The target is a DUF1330 domain-containing protein from Actinomycetes.

Target sequence: MQVSRANVVAMAMSLCCLLWARPGQEEALIAYEDRVLALVAEHGGRVLQRARTDGSGDQPLEIQLLTFDSQEALDGYLGDPRRLALADERDRVVARTELMNVTLD

Starting nanobody (both chains are numbered sequentially): QVQLQESGGGLVQPGGSLRLSCAASGFISEDHIDYWVRQAPEKGLEWVSTISHKGKPAYYADSVKGRFTVSRDNAKNTLYLQMNSLKPEDAAQYYCAKIDYMPQIGLKHYRGQGTQVTVSS

Structure prediction before any mutation:
Amino acid sequence: MQVSRANVVAMAMSLCCLLWARPGQEEALIAYEDRVLALVAEHGGRVLQRARTDGSGDQPLEIQLLTFDSQEALDGYLGDPRRLALADERDRVVARTELMNVTLD
Amino acid sequence: QVQLQESGGGLVQPGGSLRLSCAASGFISEDHIDYWVRQAPEKGLEWVSTISHKGKPAYYADSVKGRFTVSRDNAKNTLYLQMNSLKPEDAAQYYCAKIDYMPQIGLKHYRGQGTQVTVSS
Repeated sequence: MQVSRANVVAMAMSLCCLLWARPGQEEALIAYEDRVLALVAEHGGRVLQRARTDGSGDQPLEIQLLTFDSQEALDGYLGDPRRLALADERDRVVARTELMNVTLD
Repeated sequence: QVQLQESGGGLVQPGGSLRLSCAASGFISEDHIDYWVRQAPEKGLEWVSTISHKGKPAYYADSVKGRFTVSRDNAKNTLYLQMNSLKPEDAAQYYCAKIDYMPQIGLKHYRGQGTQVTVSS
């Protein structure tokens, strides 16, 4: 099979992000995520879905499905100075984050 | 726990050079991403450079391309920023930031306290 040089394109990636709020910081976490997710599109990403639980028990408060055009795009979003400037806020409101590579059908 | 300590800042004349270091104590995965950012007085944080989890490729803000070089030494757990041809506009507090994301465990953010770079004649 002959494959053109066009097949050496950076691979898009899909991610699932799980977020747990610190006690009493649920609304603040949501507001924080509103601000940082607004940056995703500037980095070649898309927020496909945000889902919210009631946060009870050991559940994450928020579940996000995201795509980025490449690993470099994801790295750019994570290190955006506007996002990094909110690091103290993040520490105050987010107890735990899990980030997974996923396949979306 | 990971702690970051920047060093290598100081006073330099325009056109001079400095090499910043960021030493990490504690365990951080080799897949983490390193960033240099800076903040001038009464200004917001400005992105300077990123080096990927494999140590290459490196990316730079347009204002520093060709003058600054980011690198890391995984054996020493140390990130570097070589700054050549320094300009007054480069004067700022420089911070290293590391983002470590390990599947199923979490996403961790680390930032040091910074090191001051002053450029004056």

All structures and binding changes here are computed predictions, not experimental observations.

The first mutant swaps Pro103 to Leu and Gln104 to Asn in the binder's CDR3. Pro103 has no stable contact, and Gln104 only grazes target Glu98. Introduced into the starting design, the pair produces a predicted gain in binding and becomes the reference. The pose shifts, with Leu103 resting on target Leu99 and Asn104 hydrogen-bonding to the backbones of Leu99 and Asn101. Attachment to this target strand probably helps, though neither swap is tested alone.

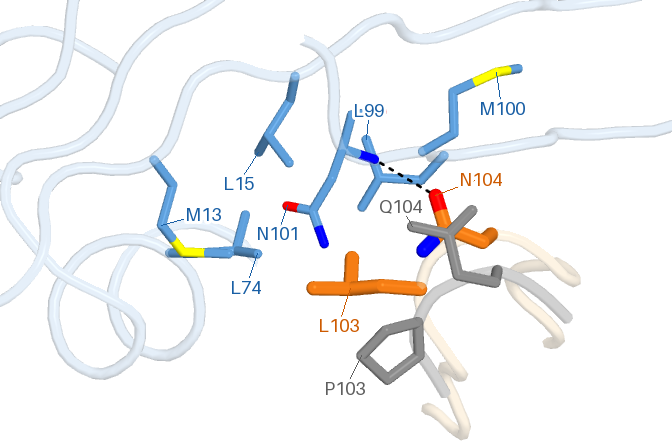
Pro103 to Leu and Gln104 to Asn near target Leu99 and Asn101, with the old binder overlaid on the new pose (old side chains gray, new orange, target blue). Throughout, dashed lines are the polar contacts of just the one model drawn; the text goes by what most predictions agree on, which may be fewer bonds.

Next come Thr50 to Ser in CDR2 and Asn104 to His. Thr50 brushes target Gly79 and Leu84, while Asn104 holds the strand. The predicted verdict is detrimental. The model cannot place this mutant reliably, so lost strand bonds are only a guess.

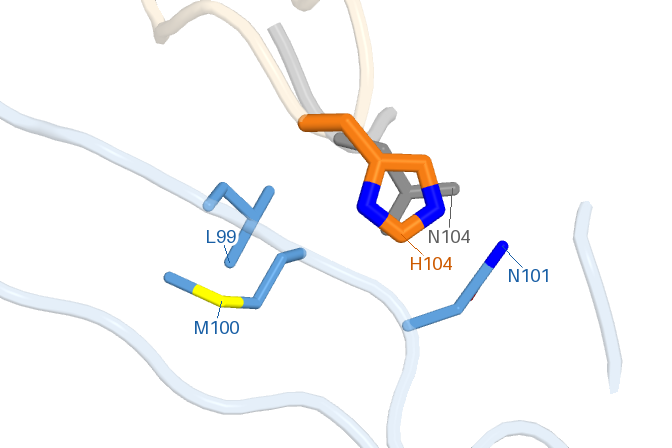
Asn104 to His beside target Leu99, Met100 and Asn101.

Ile33 to Asn in CDR1 is paired with Asn104 to Gln at the strand. Ile33 lies against target helix residues Asp75, Leu78 and Gly79. Against the reference, modelled binding is worse. In a shifted pose, Asn33 hydrogen-bonds to Asp75 but gives up the packing, and Gln104 lacks the strand bonds. Either loss could matter.

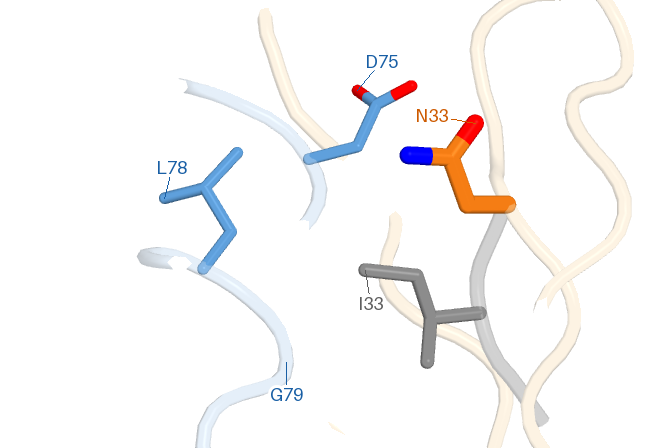
Ile33 to Asn beside target Asp75, Leu78 and Gly79.

Tyr35 to Phe and Tyr101 to His change two aromatics. Tyr35, in CDR1, touches target Leu84. Tyr101, in CDR3, hydrogen-bonds to target Gln71 and Asp75 and leans on Leu74 and Leu78. Together the swaps produce a large predicted loss in binding. No dependable structure emerges, but histidine may be too small to do both of Tyr101's jobs.

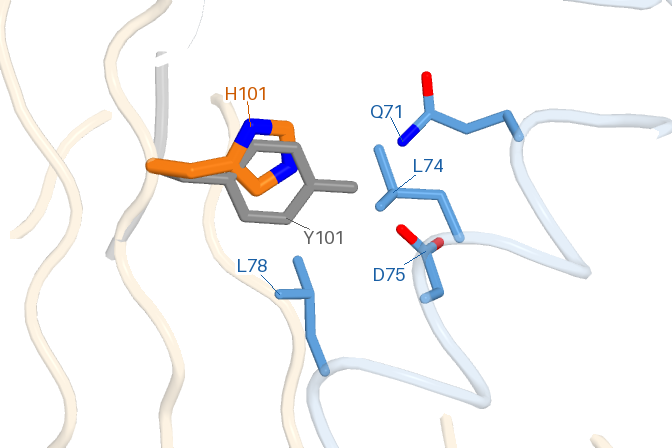
Tyr101 to His among target Gln71, Leu74, Asp75 and Leu78.

Tyr35 to Asp revisits the contact with target Leu84, alongside Lys54 to Gly at a CDR2 position with no stable partner. The computed verdict is strongly detrimental. The pose is uncertain, although a carboxylate would plausibly be a poor neighbor for leucine.

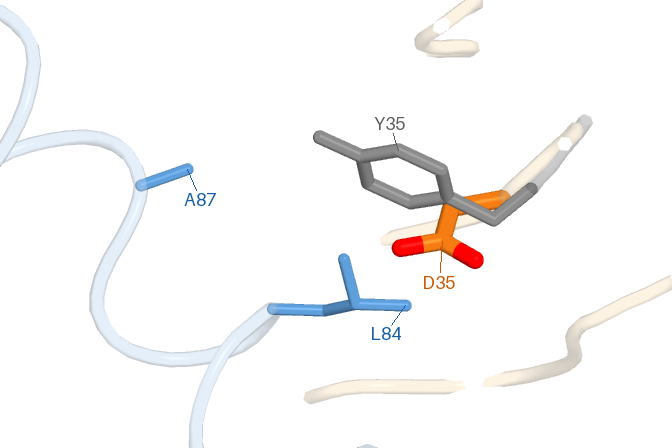
Tyr35 to Asp near target Leu84 and Ala87, with the mutant overlaid on the earlier pose.

Another mutant combines Lys56 to Asn, at a CDR2 site without lasting contacts, and Asn104 to Val at the strand. Its predicted binding is worse than the reference's. Asn56 stays unengaged and Val104 merely skims target Leu99, so the missing strand hydrogen bonds are the likely cost.

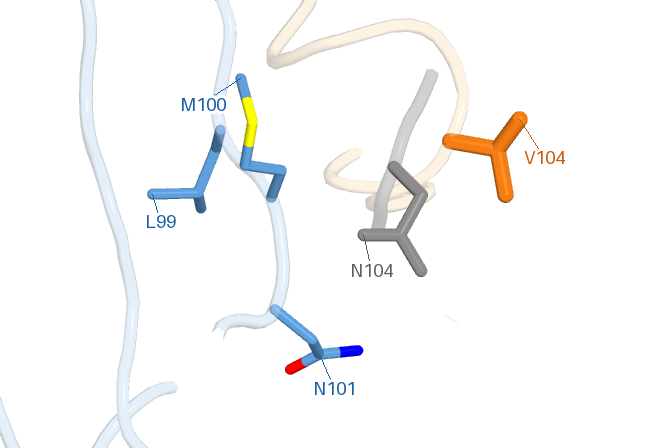
Asn104 to Val beside target Leu99, Met100 and Asn101.

Lys56 to Gln comes with two CDR3 swaps, Ile99 to Phe and His109 to Gln. Ile99 sits on target Leu78, and His109 hydrogen-bonds to target Arg83 and Arg90. Put into the reference, the trio causes a steep drop in predicted binding. Phenylalanine might crowd the helix, but there is no trustworthy pose to check.

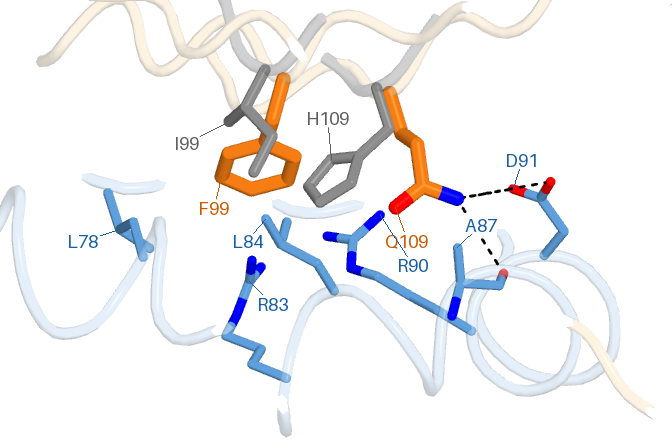
Ile99 to Phe and His109 to Gln near target Leu78, Arg83 and Arg90.

Tyr101 to Thr and Asn104 to Tyr alter the contacts with the target's Gln71 to Leu78 stretch and its strand, respectively. The prediction comes back detrimental. Thr101 scarcely reaches target Leu78, and Tyr104 only brushes Leu99. Both positions lose their hydrogen bonds, and threonine seems too short to replace the ring.

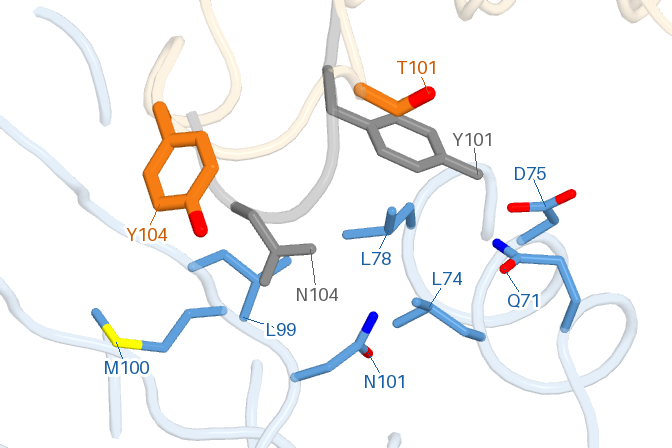
Tyr101 to Thr and Asn104 to Tyr near target Asp75, Leu78 and Leu99.

Ile33 to Asp and Leu103 to Trp replace residues that rest on the target's Leu78 helix and on its Leu99, respectively. Modelled binding is judged far worse, with no settled pose. A charge against the helix or excess bulk at the strand could be responsible.

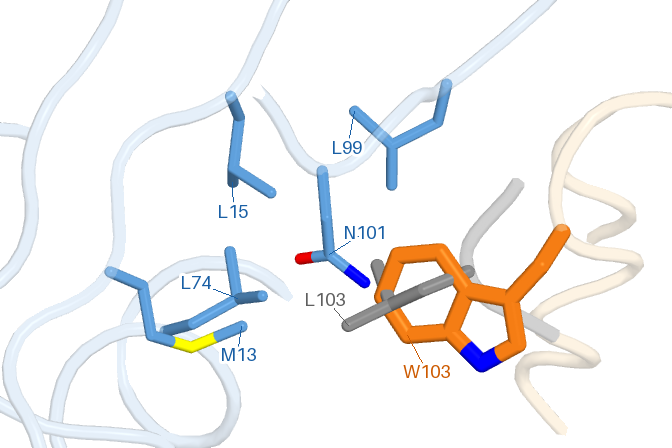
Leu103 to Trp near target Met13, Leu15 and Leu99.

The next mutant carries Lys56 to Val, Tyr101 to Arg and Met102 to Asp. Tyr101 grips the helix, Met102 grazes target Leu99, and Lys56 has no partner. These swaps lower predicted binding. The pose moves, and Arg101 forms a salt bridge with target Asp75 and keeps Leu78, but loses Gln71 and Leu74. Val56 and Asp102 make no lasting contact. The new charge pair apparently cannot offset the other changes.

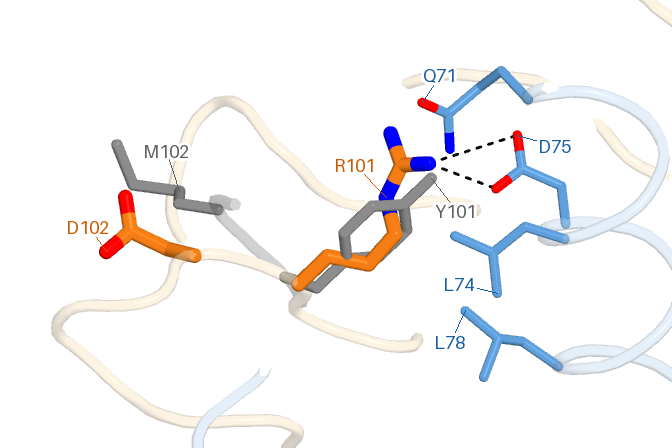
Tyr101 to Arg and Met102 to Asp with target Gln71, Leu74, Asp75 and Leu78.

Lys54 to Met, at a noncontacting site, joins Leu103 to Val and Asn104 to Gln, where both old residues engage target Leu99. The computed verdict is detrimental. Gln104 keeps the backbone bond to Leu99 but loses the bond to target Asn101, and the shorter Val103 touches both only lightly, suggesting a looser hold on the strand.

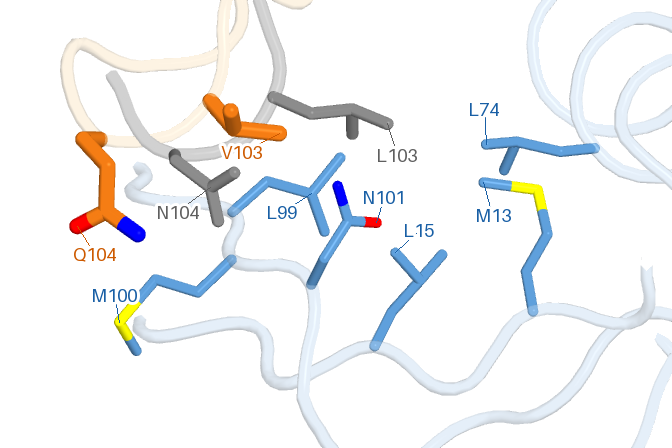
Leu103 to Val and Asn104 to Gln near target Leu99 and Asn101.

Asp31 to Asn in CDR1 and Ile105 to Gly in CDR3 change two marginal contacts, with target Gln71 and with Glu98 and Leu99, respectively. Predicted binding is far better, and this becomes the reference. Asn31 hydrogen-bonds to Gln71, and Gly105 pairs backbone to backbone with Leu99. Nearby, binder Gly106 bonds to Glu98 and Leu103 moves onto target Met13. Removing a side chain may let the loop lie closer to the strand, though Asn31 could share the credit.

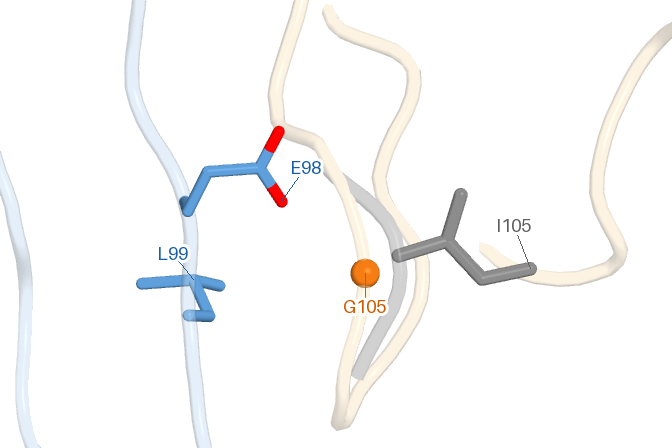
Ile105 to Gly beside target Glu98 and Leu99.

Ser52 to Met in CDR2 arrives with Gly106 to Pro and Lys108 to Tyr in CDR3. Only Gly106 has a stable contact, its backbone bond to target Glu98. The three produce a predicted gain in binding and are carried forward. Met52 now rests on target Asp75, Pro106 gives up the bond, and Tyr108 finds no partner. The added packing or a stiffer loop might explain the gain.

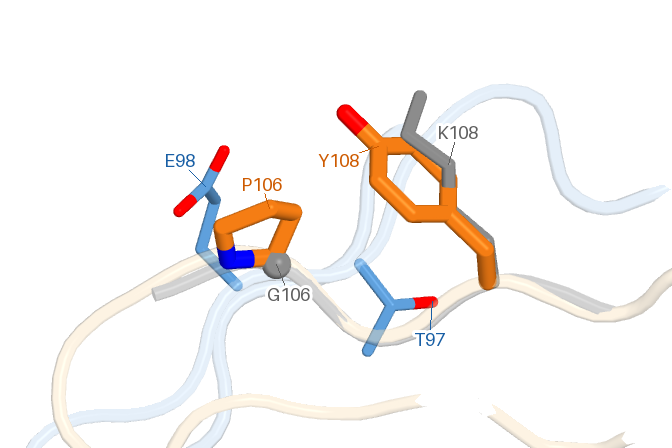
Gly106 to Pro and Lys108 to Tyr with target Thr97 and Glu98.

Leu103 to Asn and Gly105 to Pro affect the backbone pairing with target Asn101 and Leu99, plus the contact with Met13. The model's verdict is strongly detrimental. It offers no reliable pose, but proline lacks the amide hydrogen used in strand pairing, and asparagine is an unlikely match for methionine.

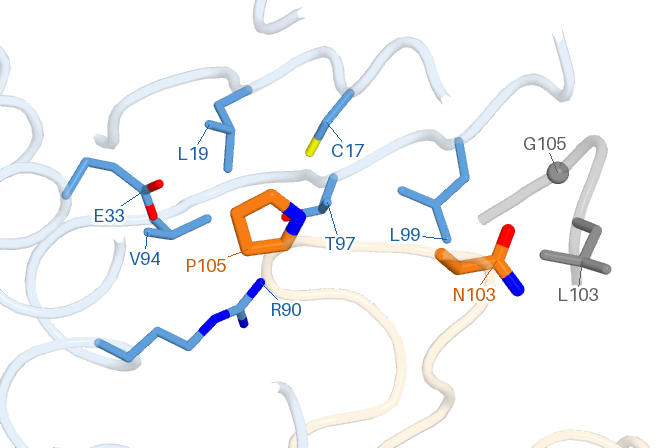
Leu103 to Asn and Gly105 to Pro overlaid on the earlier pose, with target Val94, Thr97 and Leu99.

Ile33 to Val, Tyr35 to Met and Ile99 to Thr change side chains covering target Leu78 and Leu84. Against the reference, computed binding is far worse. The placement is unresolved, but trimming all three plausibly leaves those leucines poorly covered.

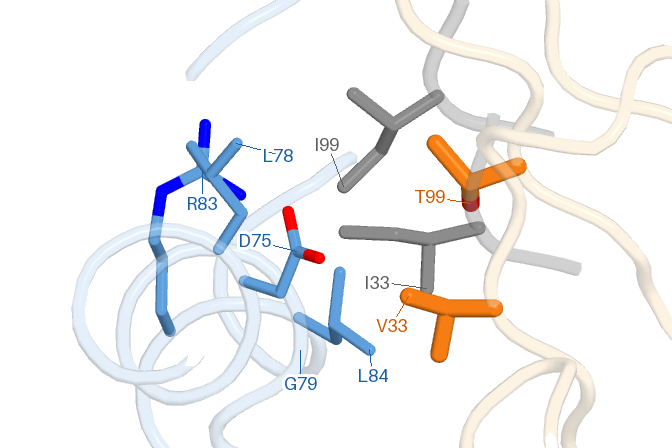
Ile33 to Val and Ile99 to Thr near target Asp75, Leu78 and Leu84.

Leu103 to Pro and Gly105 to Lys return to the strand-pairing positions, along with His109 to Asp, where histidine lies against target Arg90. The combination produces a large predicted loss in binding. Pro103 touches target Asn101, but both backbone bonds disappear, and Asp109 hardly reaches Arg90. Broken pairing is a likely cause.

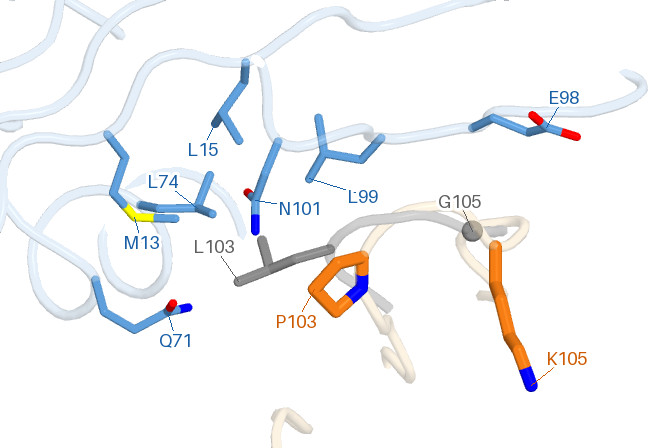
Leu103 to Pro and Gly105 to Lys near target Met13, Leu99 and Asn101.

His109 to Asp, at the contact with target Arg90, now accompanies His32 to Tyr, at a CDR1 site with no stable partner. The predicted verdict is beneficial, making this the reference. Tyr32 stays unengaged, Asp109 only skims target Ala87 and Arg90, and Met52 leaves target Asp75, so the contacts don't explain the gain. An acid may suit the nearby arginines, and the previous loss now looks more attributable to positions 103 and 105.

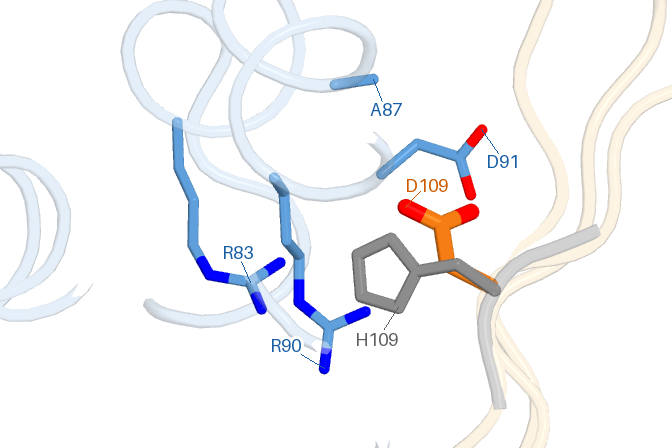
His109 to Asp near target Arg83, Ala87 and Arg90.

Asn31 to Tyr and Pro106 to Gly replace a hydrogen bond partner of target Gln71 and a light contact with Thr97 and Glu98. Modelled binding is judged worse. Tyr31 leans on Gln71 without bonding, while Gly106 regains its bond to Glu98. Losing the Gln71 bond or proline's rigidity may outweigh that recovery.

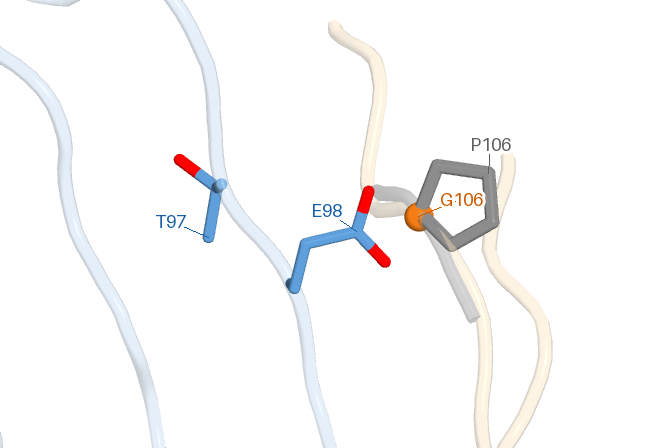
Pro106 to Gly beside target Thr97 and Glu98.

The best design, predicted to bind far better than the start, carries Asp31 to Asn, His32 to Tyr, Ser52 to Met, Pro103 to Leu, Gln104 to Asn, Ile105 to Gly, Gly106 to Pro, Lys108 to Tyr and His109 to Asp.

Its sequence: QVQLQESGGGLVQPGGSLRLSCAASGFISENYIDYWVRQAPEKGLEWVSTIMHKGKPAYYADSVKGRFTVSRDNAKNTLYLQMNSLKPEDAAQYYCAKIDYMLNGPLYDYRGQGTQVTVSS

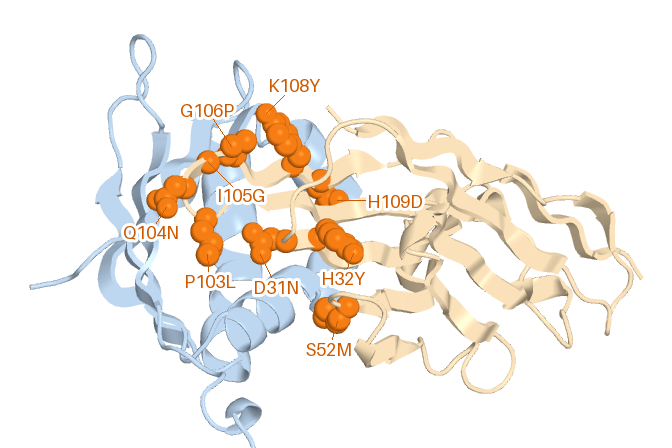
The final complex, with the target pale blue, the binder pale orange and the changed side chains as orange spheres.

The predictions favor a CDR3 that pairs with the target strand from Thr97 to Asn101. That means leucine at binder position 103 against target Met13, asparagine at 104 bonding to the target backbone, glycine at 105 pairing with Leu99, and Leu107 pairing with Thr97.

On the helices, they favor binder Ile33 and Ile99 over target Leu78, aromatic Tyr35 and framework Trp47 on target Leu84, and Asn31 bonding to target Gln71. Binder Tyr101 supplies both hydrophobic packing and hydrogen bonds, while framework Arg111 forms a salt bridge with target Asp88.

Because the swaps come in groups, individual preferences remain inferences. Still, the predictions argue against acids at binder positions 33 and 35, thinning the hydrophobic cover, replacing Tyr101 or Asn104, and putting proline at 103 or 105, where the backbone pairs with the target.